# Nanobody variants against a Burkholderia glumae DUF7668 protein

Target sequence: MTNADIKSAVSEIVSLLAREDFDALDRRGTLAAGSKESLKNFVADYLRGARRLSMPPPSTYDELDVYETPEPQRRRVDFDLWVDGERSDLTAQIYVEEAPSGTVSALLYDIRVL

Starting nanobody: QVQLQESGGGLVQPGGSLRLSCAASGFKFNRYVMSWVRQAPGEGREWVSYILRISNVAYYADSVKGRFTIARDNVKNTLYLLMDSLKSDDTAVYYCARVSRGAEDYSSLLGIDVWGQGTQVTVSS

Here is the predicted structure of the unmutated complex.
């Protein structure tokens, strides 16, 4: 699994998050089962109604925070979400993994404040 | 090597002020929630304050709220604790602490993965 594969998988999830399109995230199978409403509510609580998630600068994908996991085919990426054009403490925790077939997939596991 | 080094402690009279500093090195400072913890003579360690990475939103123990201010400078890799209206009860060794990225409760000492050596603050009339 290449850095380009990781970047592509992360940017797809982050683009949907920037539009706050949790229905699309869920339909694509990129959310843990049953997590759509809890993730949506957590983000809404953080934004407090007036603020919006926004697209990050493209350069943010050049230096991703990538962590090893006990599974050699899986990486964890922590990505700081952007709010009204500014980097925030709202962090998406994304797992990216490669299947034996070579297919790369990603899961938005959680969103936390750091 | 990961290191936190505190400074700025000393002897001060009640009602006085001090500014503690903590120089961080060997890790990406702006990636971590940072904390201050203190230990009074003969007591266990007590969480004092933590500060988020980017927004600088800060949280305080009730015993120091309104008197202490935590701050960080991500360019200089430095954490601060500004202490005003000091009381004798504030006498303690003050530790700079790094909160693990996996921690779920930032006010819990169990979430701390790096400790400084501490700096002594003594409030005495």
């Amino acid at each position: 699994m290449t850095n380009a594969d990781i970047k592509s998988a992360v940017s797809e999830i982050v683009s949907l998050l920037a539009r706050e399109d949790f229905d699309a995230l869920d339909r694509r199978g990129t959310l843990a089962a049953g997590s759509k409403e809890s993730l949506k509510n957590f983000v809404a609580d953080y934004l407090r109604g007036a603020r919006r998630l926004s697209m990050p600068p493209p350069s943010t994908y050049d230096e991703l925070d990538v962590y090893e996991t006990p599974e050699p085919q899986r990486r964890r990426v922590d990505f700081d979400l952007w709010v009204d054009g500014e980097r925030s403490d709202l962090t998406a925790q994304i797992y990216v993994e490669e299947a034996p077939s070579g297919t790369v997939s990603a899961l938005l596991y959680d969103i936390r404040v750091l | 090597q990961v290191q936190l080094q505190e400074s700025g402690g000393g002897l001060v009279q009640p009602g006085g002020s001090l500014r503690l500093s903590c120089a961080a090195s060997g890790f990406k400072f702006n990636r971590y929630v940072m904390s201050w913890v203190r230990q009074a003579p003969g007591e266990g360690r007590e969480w004092v304050s933590y500060i988020l990475r980017i927004s600088n939103v800060a949280y305080y123990a009730d015993s120091v709220k309104g008197r202490f201010t935590i701050a960080r400078d991500n360019v200089k890799n430095t954490l601060y604790l500004l202490m005003d209206s000091l009381k004798s009860d504030d006498t303690a060794v003050y530790y700079c602490a790094r909160v693990s990225r996996g921690a779920e409760d930032y006010s819990s000492l169990l979430g701390i993965d790096v400790w400084g050596q501490g700096t002594q603050v003594t409030v005495s009339s």

The target is a DUF7668 domain-containing protein from Burkholderia glumae, and the binder is a 125-residue nanobody (VHH). The site spans strands and loops, mixing acidic target residues (Asp65, Asp78, Asp80, Asp89) with basic ones (Arg87, Arg112) and with Leu114, the last residue of the target chain shown. All structures and outcomes here are computed predictions, untested by experiment.

Numbering is sequential along each chain and follows no antibody scheme. Residues belong to the binder unless marked as the target's. Each mutant is built on and compared with the template, the best design so far.

## CDR3 and CDR2 at the target's charged residues

The first mutant combines R101N, G102Y and Y106G in CDR3. Arg101 forms a salt bridge with target Asp78 and hydrogen bonds with target Tyr67 and Arg112. Gly102 grazes target Arg112, while Tyr106 contacts target Arg112, Val113 and Leu114. Together the swaps are predicted to weaken binding. The mutant has no reliable placement, plausibly because two large contact side chains are gone.

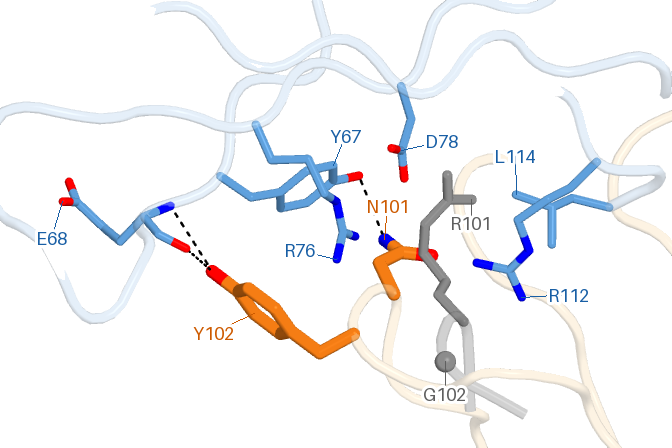
R101N and G102Y near target Tyr67, Asp78 and Arg112, with old side chains gray, new ones orange and target residues blue. These views use one predicted model apiece and draw its polar contacts as dashes; some don't hold up in repeat predictions, and the text doesn't count them.

R53Y, I54K and S55H alter CDR2. Arg53 pairs with target Asp80 and hydrogen bonds to target Thr91 and Leu114. Ile54 rests against target Arg87 and Ser88, and Ser55 hydrogen bonds to target Asp89. This mutant is expected to bind far less tightly than the template. Its pose is uncertain, but losing a salt bridge and bringing lysine near target Arg87 could both hurt.

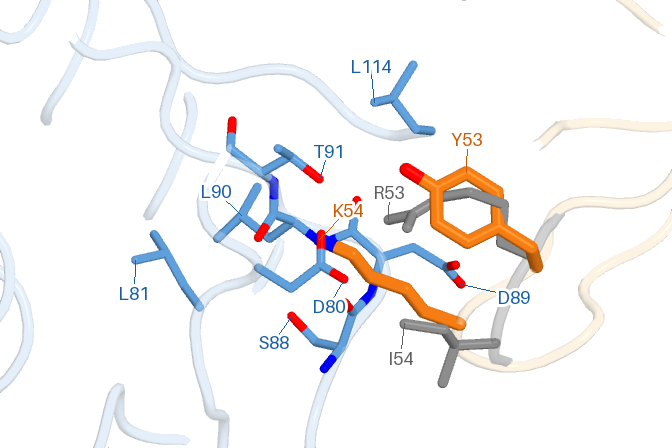
I54K and R53Y overlaid on the template pose, with target Asp80, Asp89 and Leu114.

I54E and S55K put charges where Ile54 meets target Arg87 and Ser55 meets target Asp89. The pair is a large setback for predicted binding, and no dependable pose emerges. The charges look complementary on paper, so shape and hydrogen bonding may matter more here.

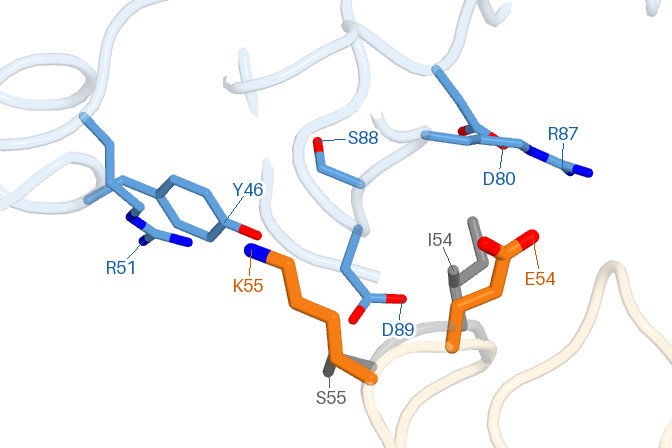
I54E and S55K overlaid on the template pose, with target Arg87, Ser88 and Asp89.

S55R, R101L and E104Q replace the serine bonded to target Asp89, the arginine paired with target Asp78 and a glutamate that only brushes target Arg112. With these swaps, the binder is predicted to rank far below the template. It cannot be placed with confidence. Crowding at position 55 and the lost charge at 101 are both possible causes.

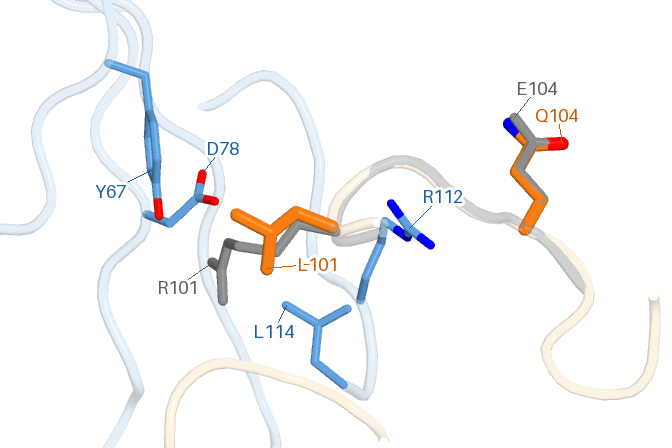
R101L and E104Q overlaid on the template pose, with target Tyr67, Asp78 and Arg112.

G102D adds a side chain where glycine makes only glancing contact with target Arg112. The swap greatly improves predicted binding and enters the template. Asp102 forms a salt bridge with target Arg76, which lies close to the binder's like-charged Arg101. The acid may ease that repulsion, and replacing glycine may also steady the loop.

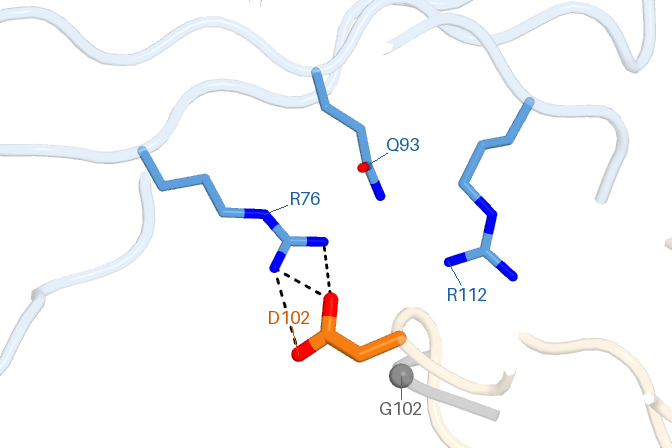
G102D with target Arg76, Gln93 and Arg112.

## Around target Asp65, Asp80 and Leu114

R31K and R53Y change two arginines. Arg31 in CDR1 pairs with target Asp65, while Arg53 reaches target Asp80, Thr91 and Leu114. The mutant is modelled as binding far less tightly than the template, and its position is unresolved. Lysine keeps its predecessor's charge and tyrosine does not, making R53Y the likelier cause, though this pair cannot separate them.

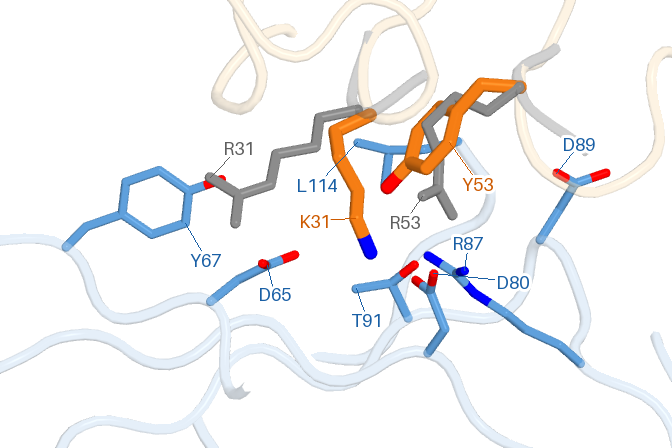
R53Y and R31K overlaid on the template pose, with target Asp65, Asp80 and Leu114.

N56G and Y106F replace an asparagine with no lasting target contact and a tyrosine that hydrogen bonds to target Arg112 and the backbone of target Val113. The pair is an improvement for predicted binding, and both swaps carry forward. Phe106 lies against target Leu114, while Gly56 has no steady partner. A nonpolar ring may suit that leucine, or glycine may help CDR2 turn.

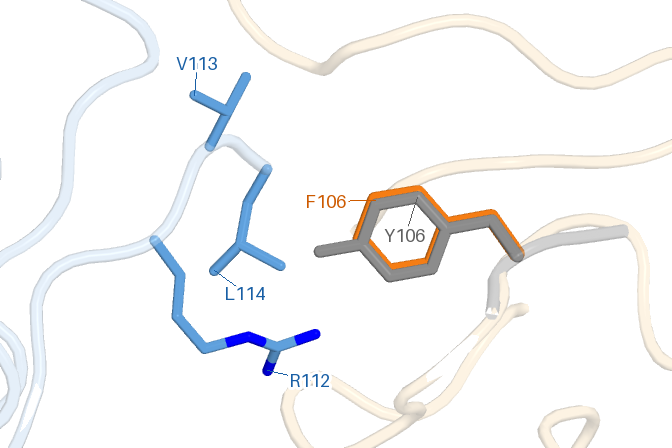
Y106F with target Arg112, Val113 and Leu114.

## CDR2 along target Arg87 to Asp89

I54F, D102S and S107G come together. Ile54 lies along target Arg87, Ser88 and Asp89, Asp102 pairs with target Arg76, and Ser107 makes no consistent contact. With these swaps, the binder is predicted to rank above the template and replaces it. Phe54 covers the same three residues and keeps the backbone hydrogen bond to target Asp89. Ser102 only skims target Arg112, and Gly107 gains no contact. The broader ring may fit this loop better, and the salt bridge at 102 appears dispensable in this combination.

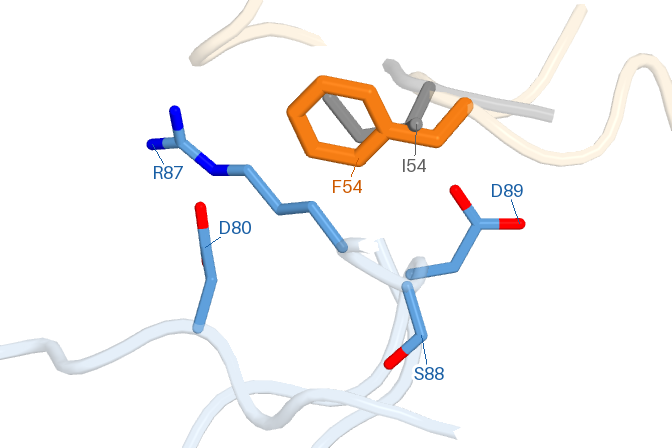
I54F with target Asp80, Arg87, Ser88 and Asp89.

L52N and F54I replace the leucine touching target Asp89 and Leu114 and the ring lying along target Arg87 to Asp89. They sharply weaken predicted binding. Ile54 reaches the same partners as the ring, but Asn52 loses target Leu114, and Arg53 loses its backbone-to-backbone bond with that residue. Reduced nonpolar coverage at both positions is a plausible reason.

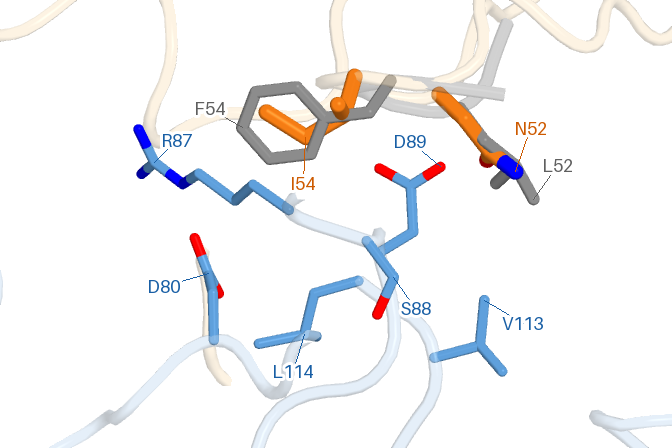
F54I and L52N with target Arg87, Asp89 and Leu114.

L52V and R101W change two neighbours of target Leu114: Leu52, which also touches target Asp89, and Arg101, which pairs with target Asp78. The mutant is expected to bind far less tightly than the template. The pose shifts, with Val52 against target Val113 and Leu114, and Trp101 against target Tyr67, Thr69 and Arg76. The salt bridge at 101 disappears, as does one between Lys28 and target Asp65, and the new packing apparently cannot compensate.

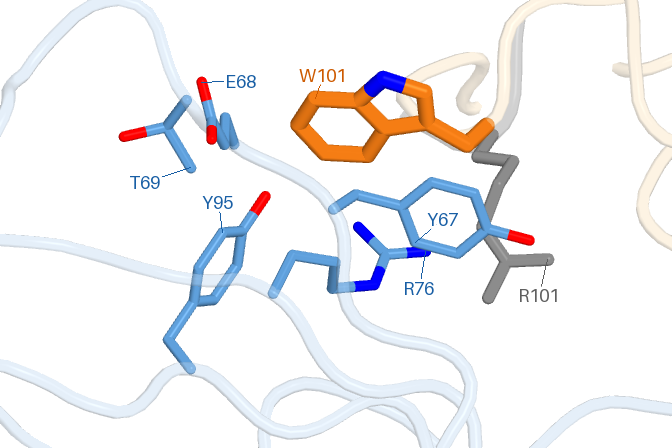
R101W with target Tyr67, Thr69 and Arg76, the old binder overlaid on the new pose.

R53Y alone replaces the arginine that pairs with target Asp80 and hydrogen bonds to the backbones of target Asp89 and Leu114. It is a large setback for computed binding, leaving no trustworthy pose. Tyrosine lacks arginine's positive charge and multiple hydrogen bond donors, which this acidic spot probably needs.

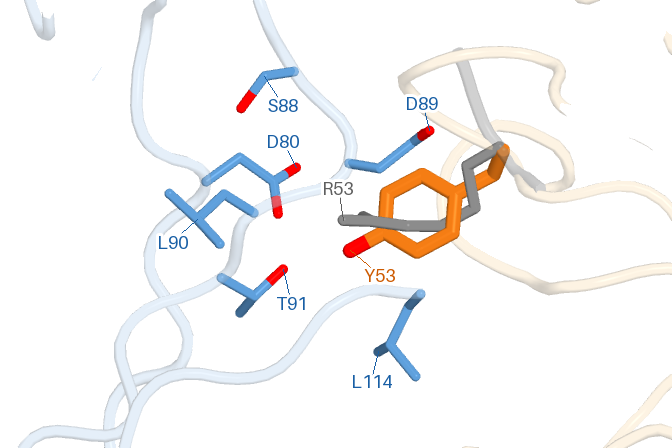
R53Y overlaid on the template pose, with target Asp80, Asp89 and Leu114.

F54N and R101F replace the ring along target Arg87 to Asp89 and the arginine at target Asp78. With them, the binder is predicted to rank far below the template. In a shifted pose, Asn54 hydrogen bonds to target Asp80 and Leu114, while Phe101 leans on target Tyr67 and Arg76. Val33 loses target Leu114. As with tryptophan, a ring at 101 accompanies a rearrangement whose new contacts seem poorer than those lost.

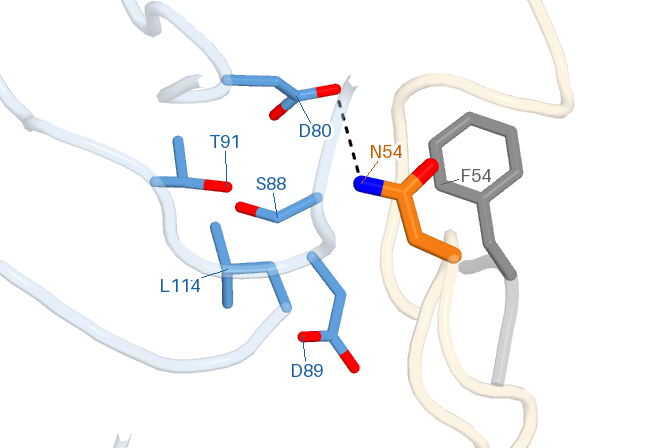
F54N with target Asp80, Asp89 and Leu114, the old binder overlaid on the new pose.

L52S, R53V and S55K change three residues that all contact target Asp89, the first two also touching target Leu114. The swaps greatly weaken predicted binding, and no clear pose results. Losing Arg53 could be enough to explain this, so little can be inferred about the other two.

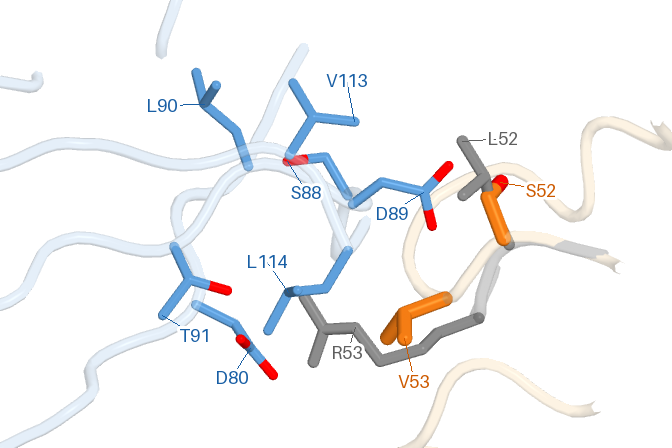
R53V and L52S overlaid on the template pose, with target Asp80, Asp89 and Leu114.

R53W and F106R replace the arginine at target Asp80 and the ring against target Leu114. This mutant is modelled as binding far less tightly than the template, with no secure placement. Tryptophan cannot supply the salt bridge, and an arginine in another loop apparently does not substitute.

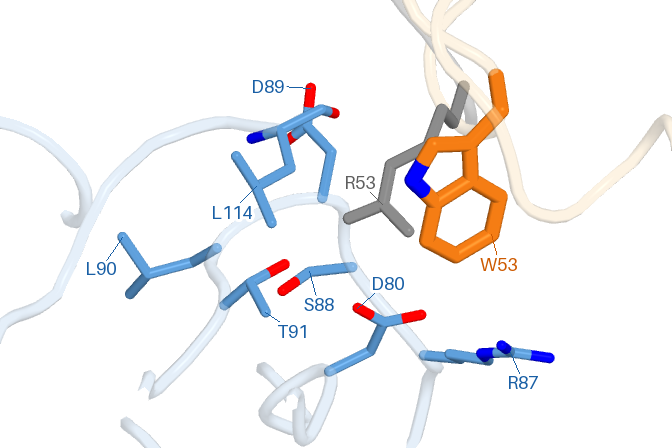
R53W with target Asp80, Asp89, Thr91 and Leu114.

F54L puts a smaller nonpolar side chain where the ring covers target Arg87, Ser88 and Asp89. It is a large setback for predicted binding. Leu54 still touches the first two and keeps its backbone hydrogen bond, but no longer nestles against target Asp89. Arg53 also loses a backbone bond to that aspartate, and Lys28 loses its salt bridge. The ring may therefore help seat the wider interface.

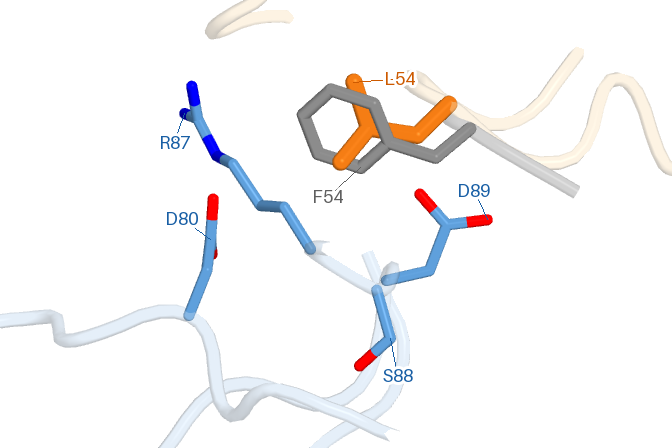
F54L with target Asp80, Arg87, Ser88 and Asp89.

L52I, R53N and S102T alter the leucine against target Asp89 and Leu114, the arginine at target Asp80 and the serine that grazes target Arg112. With them, the binder is predicted to rank far below the template. Its pose is undetermined. Two swaps are conservative, so suspicion falls on the short, neutral Asn53.

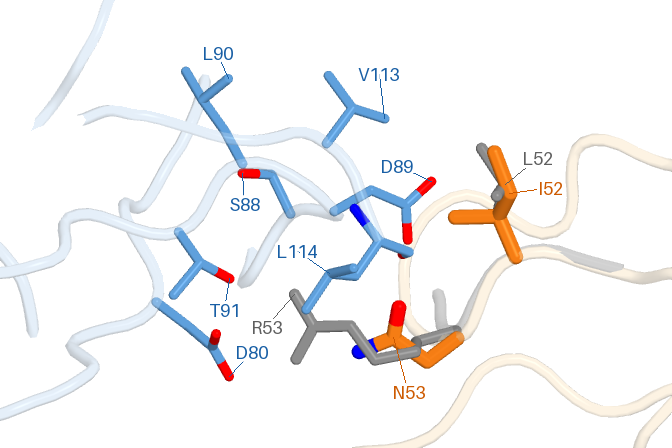
R53N and L52I overlaid on the template pose, with target Asp80, Asp89 and Leu114.

## CDR1 beside target Asp65

R31L, S102D and A103G span CDR1 and CDR3. Arg31 pairs with target Asp65 but sits near the like-charged target Arg87. Ser102 brushes target Arg112, to which the Ala103 backbone hydrogen bonds. The mutant is expected to bind about as tightly as the template, which stays unchanged. Leu31 touches target Asp65 without a salt bridge, Asp102 pairs with target Arg76, and Gly103 keeps the backbone bond. Gains and losses may cancel.

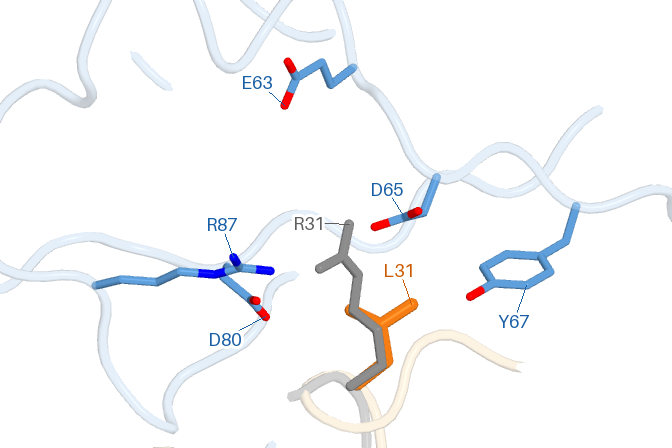
R31L with target Glu63, Asp65 and Arg87.

R31P and V33Q replace the arginine at target Asp65 and the valine against target Leu114. They strongly weaken predicted binding, and the binder finds no convincing pose. Proline may distort CDR1, while glutamine brings a polar group to a nonpolar contact.

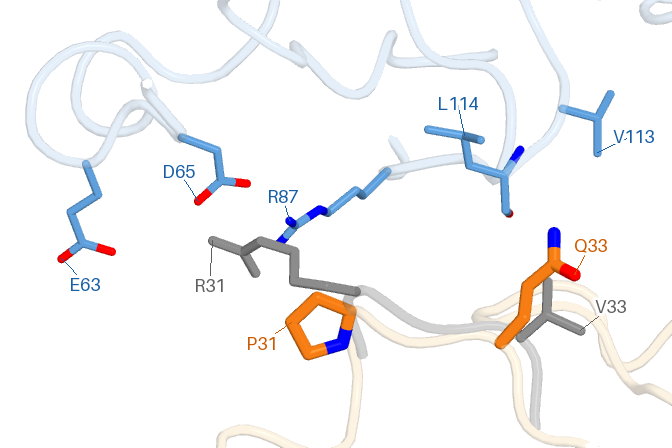
R31P and V33Q with target Asp65, Arg87 and Leu114.

## The whole interface

The best design overall carries I54F, N56G, G102S, Y106F and S107G. It ranks far above the start in predicted binding, and its interface is modelled with confidence.

Final nanobody: QVQLQESGGGLVQPGGSLRLSCAASGFKFNRYVMSWVRQAPGEGREWVSYILRFSGVAYYADSVKGRFTIARDNVKNTLYLLMDSLKSDDTAVYYCARVSRSAEDFGSLLGIDVWGQGTQVTVSS

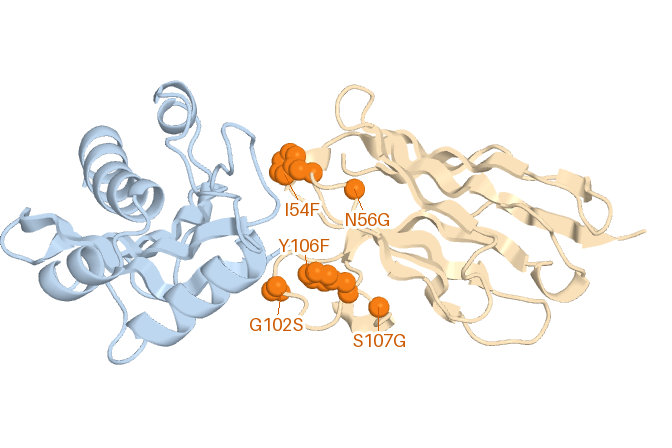
The final complex, with the target pale blue, the binder pale orange and side chains that differ from the start as orange spheres.

The predictions favor a CDR2 with arginine at 53, facing target Asp80, and phenylalanine at 54, lying along target Arg87 to Asp89. Single swaps support both choices. Combined swaps suggest, less directly, a serine at 55 for target Asp89, an arginine at 101 for target Asp78, and nonpolar side chains at 33, 52 and 106 around target Leu114. Position 102 does better with aspartate than glycine, and serine also serves. Position 31 accepts leucine in at least one combination.

The predictions disfavor replacing Arg53 or trimming Phe54 to leucine. On the evidence of combined swaps, they also argue against charged or polar residues at 54, bulky basic ones at 55, uncharged ones at 101, and polar replacements for the side chains surrounding target Leu114.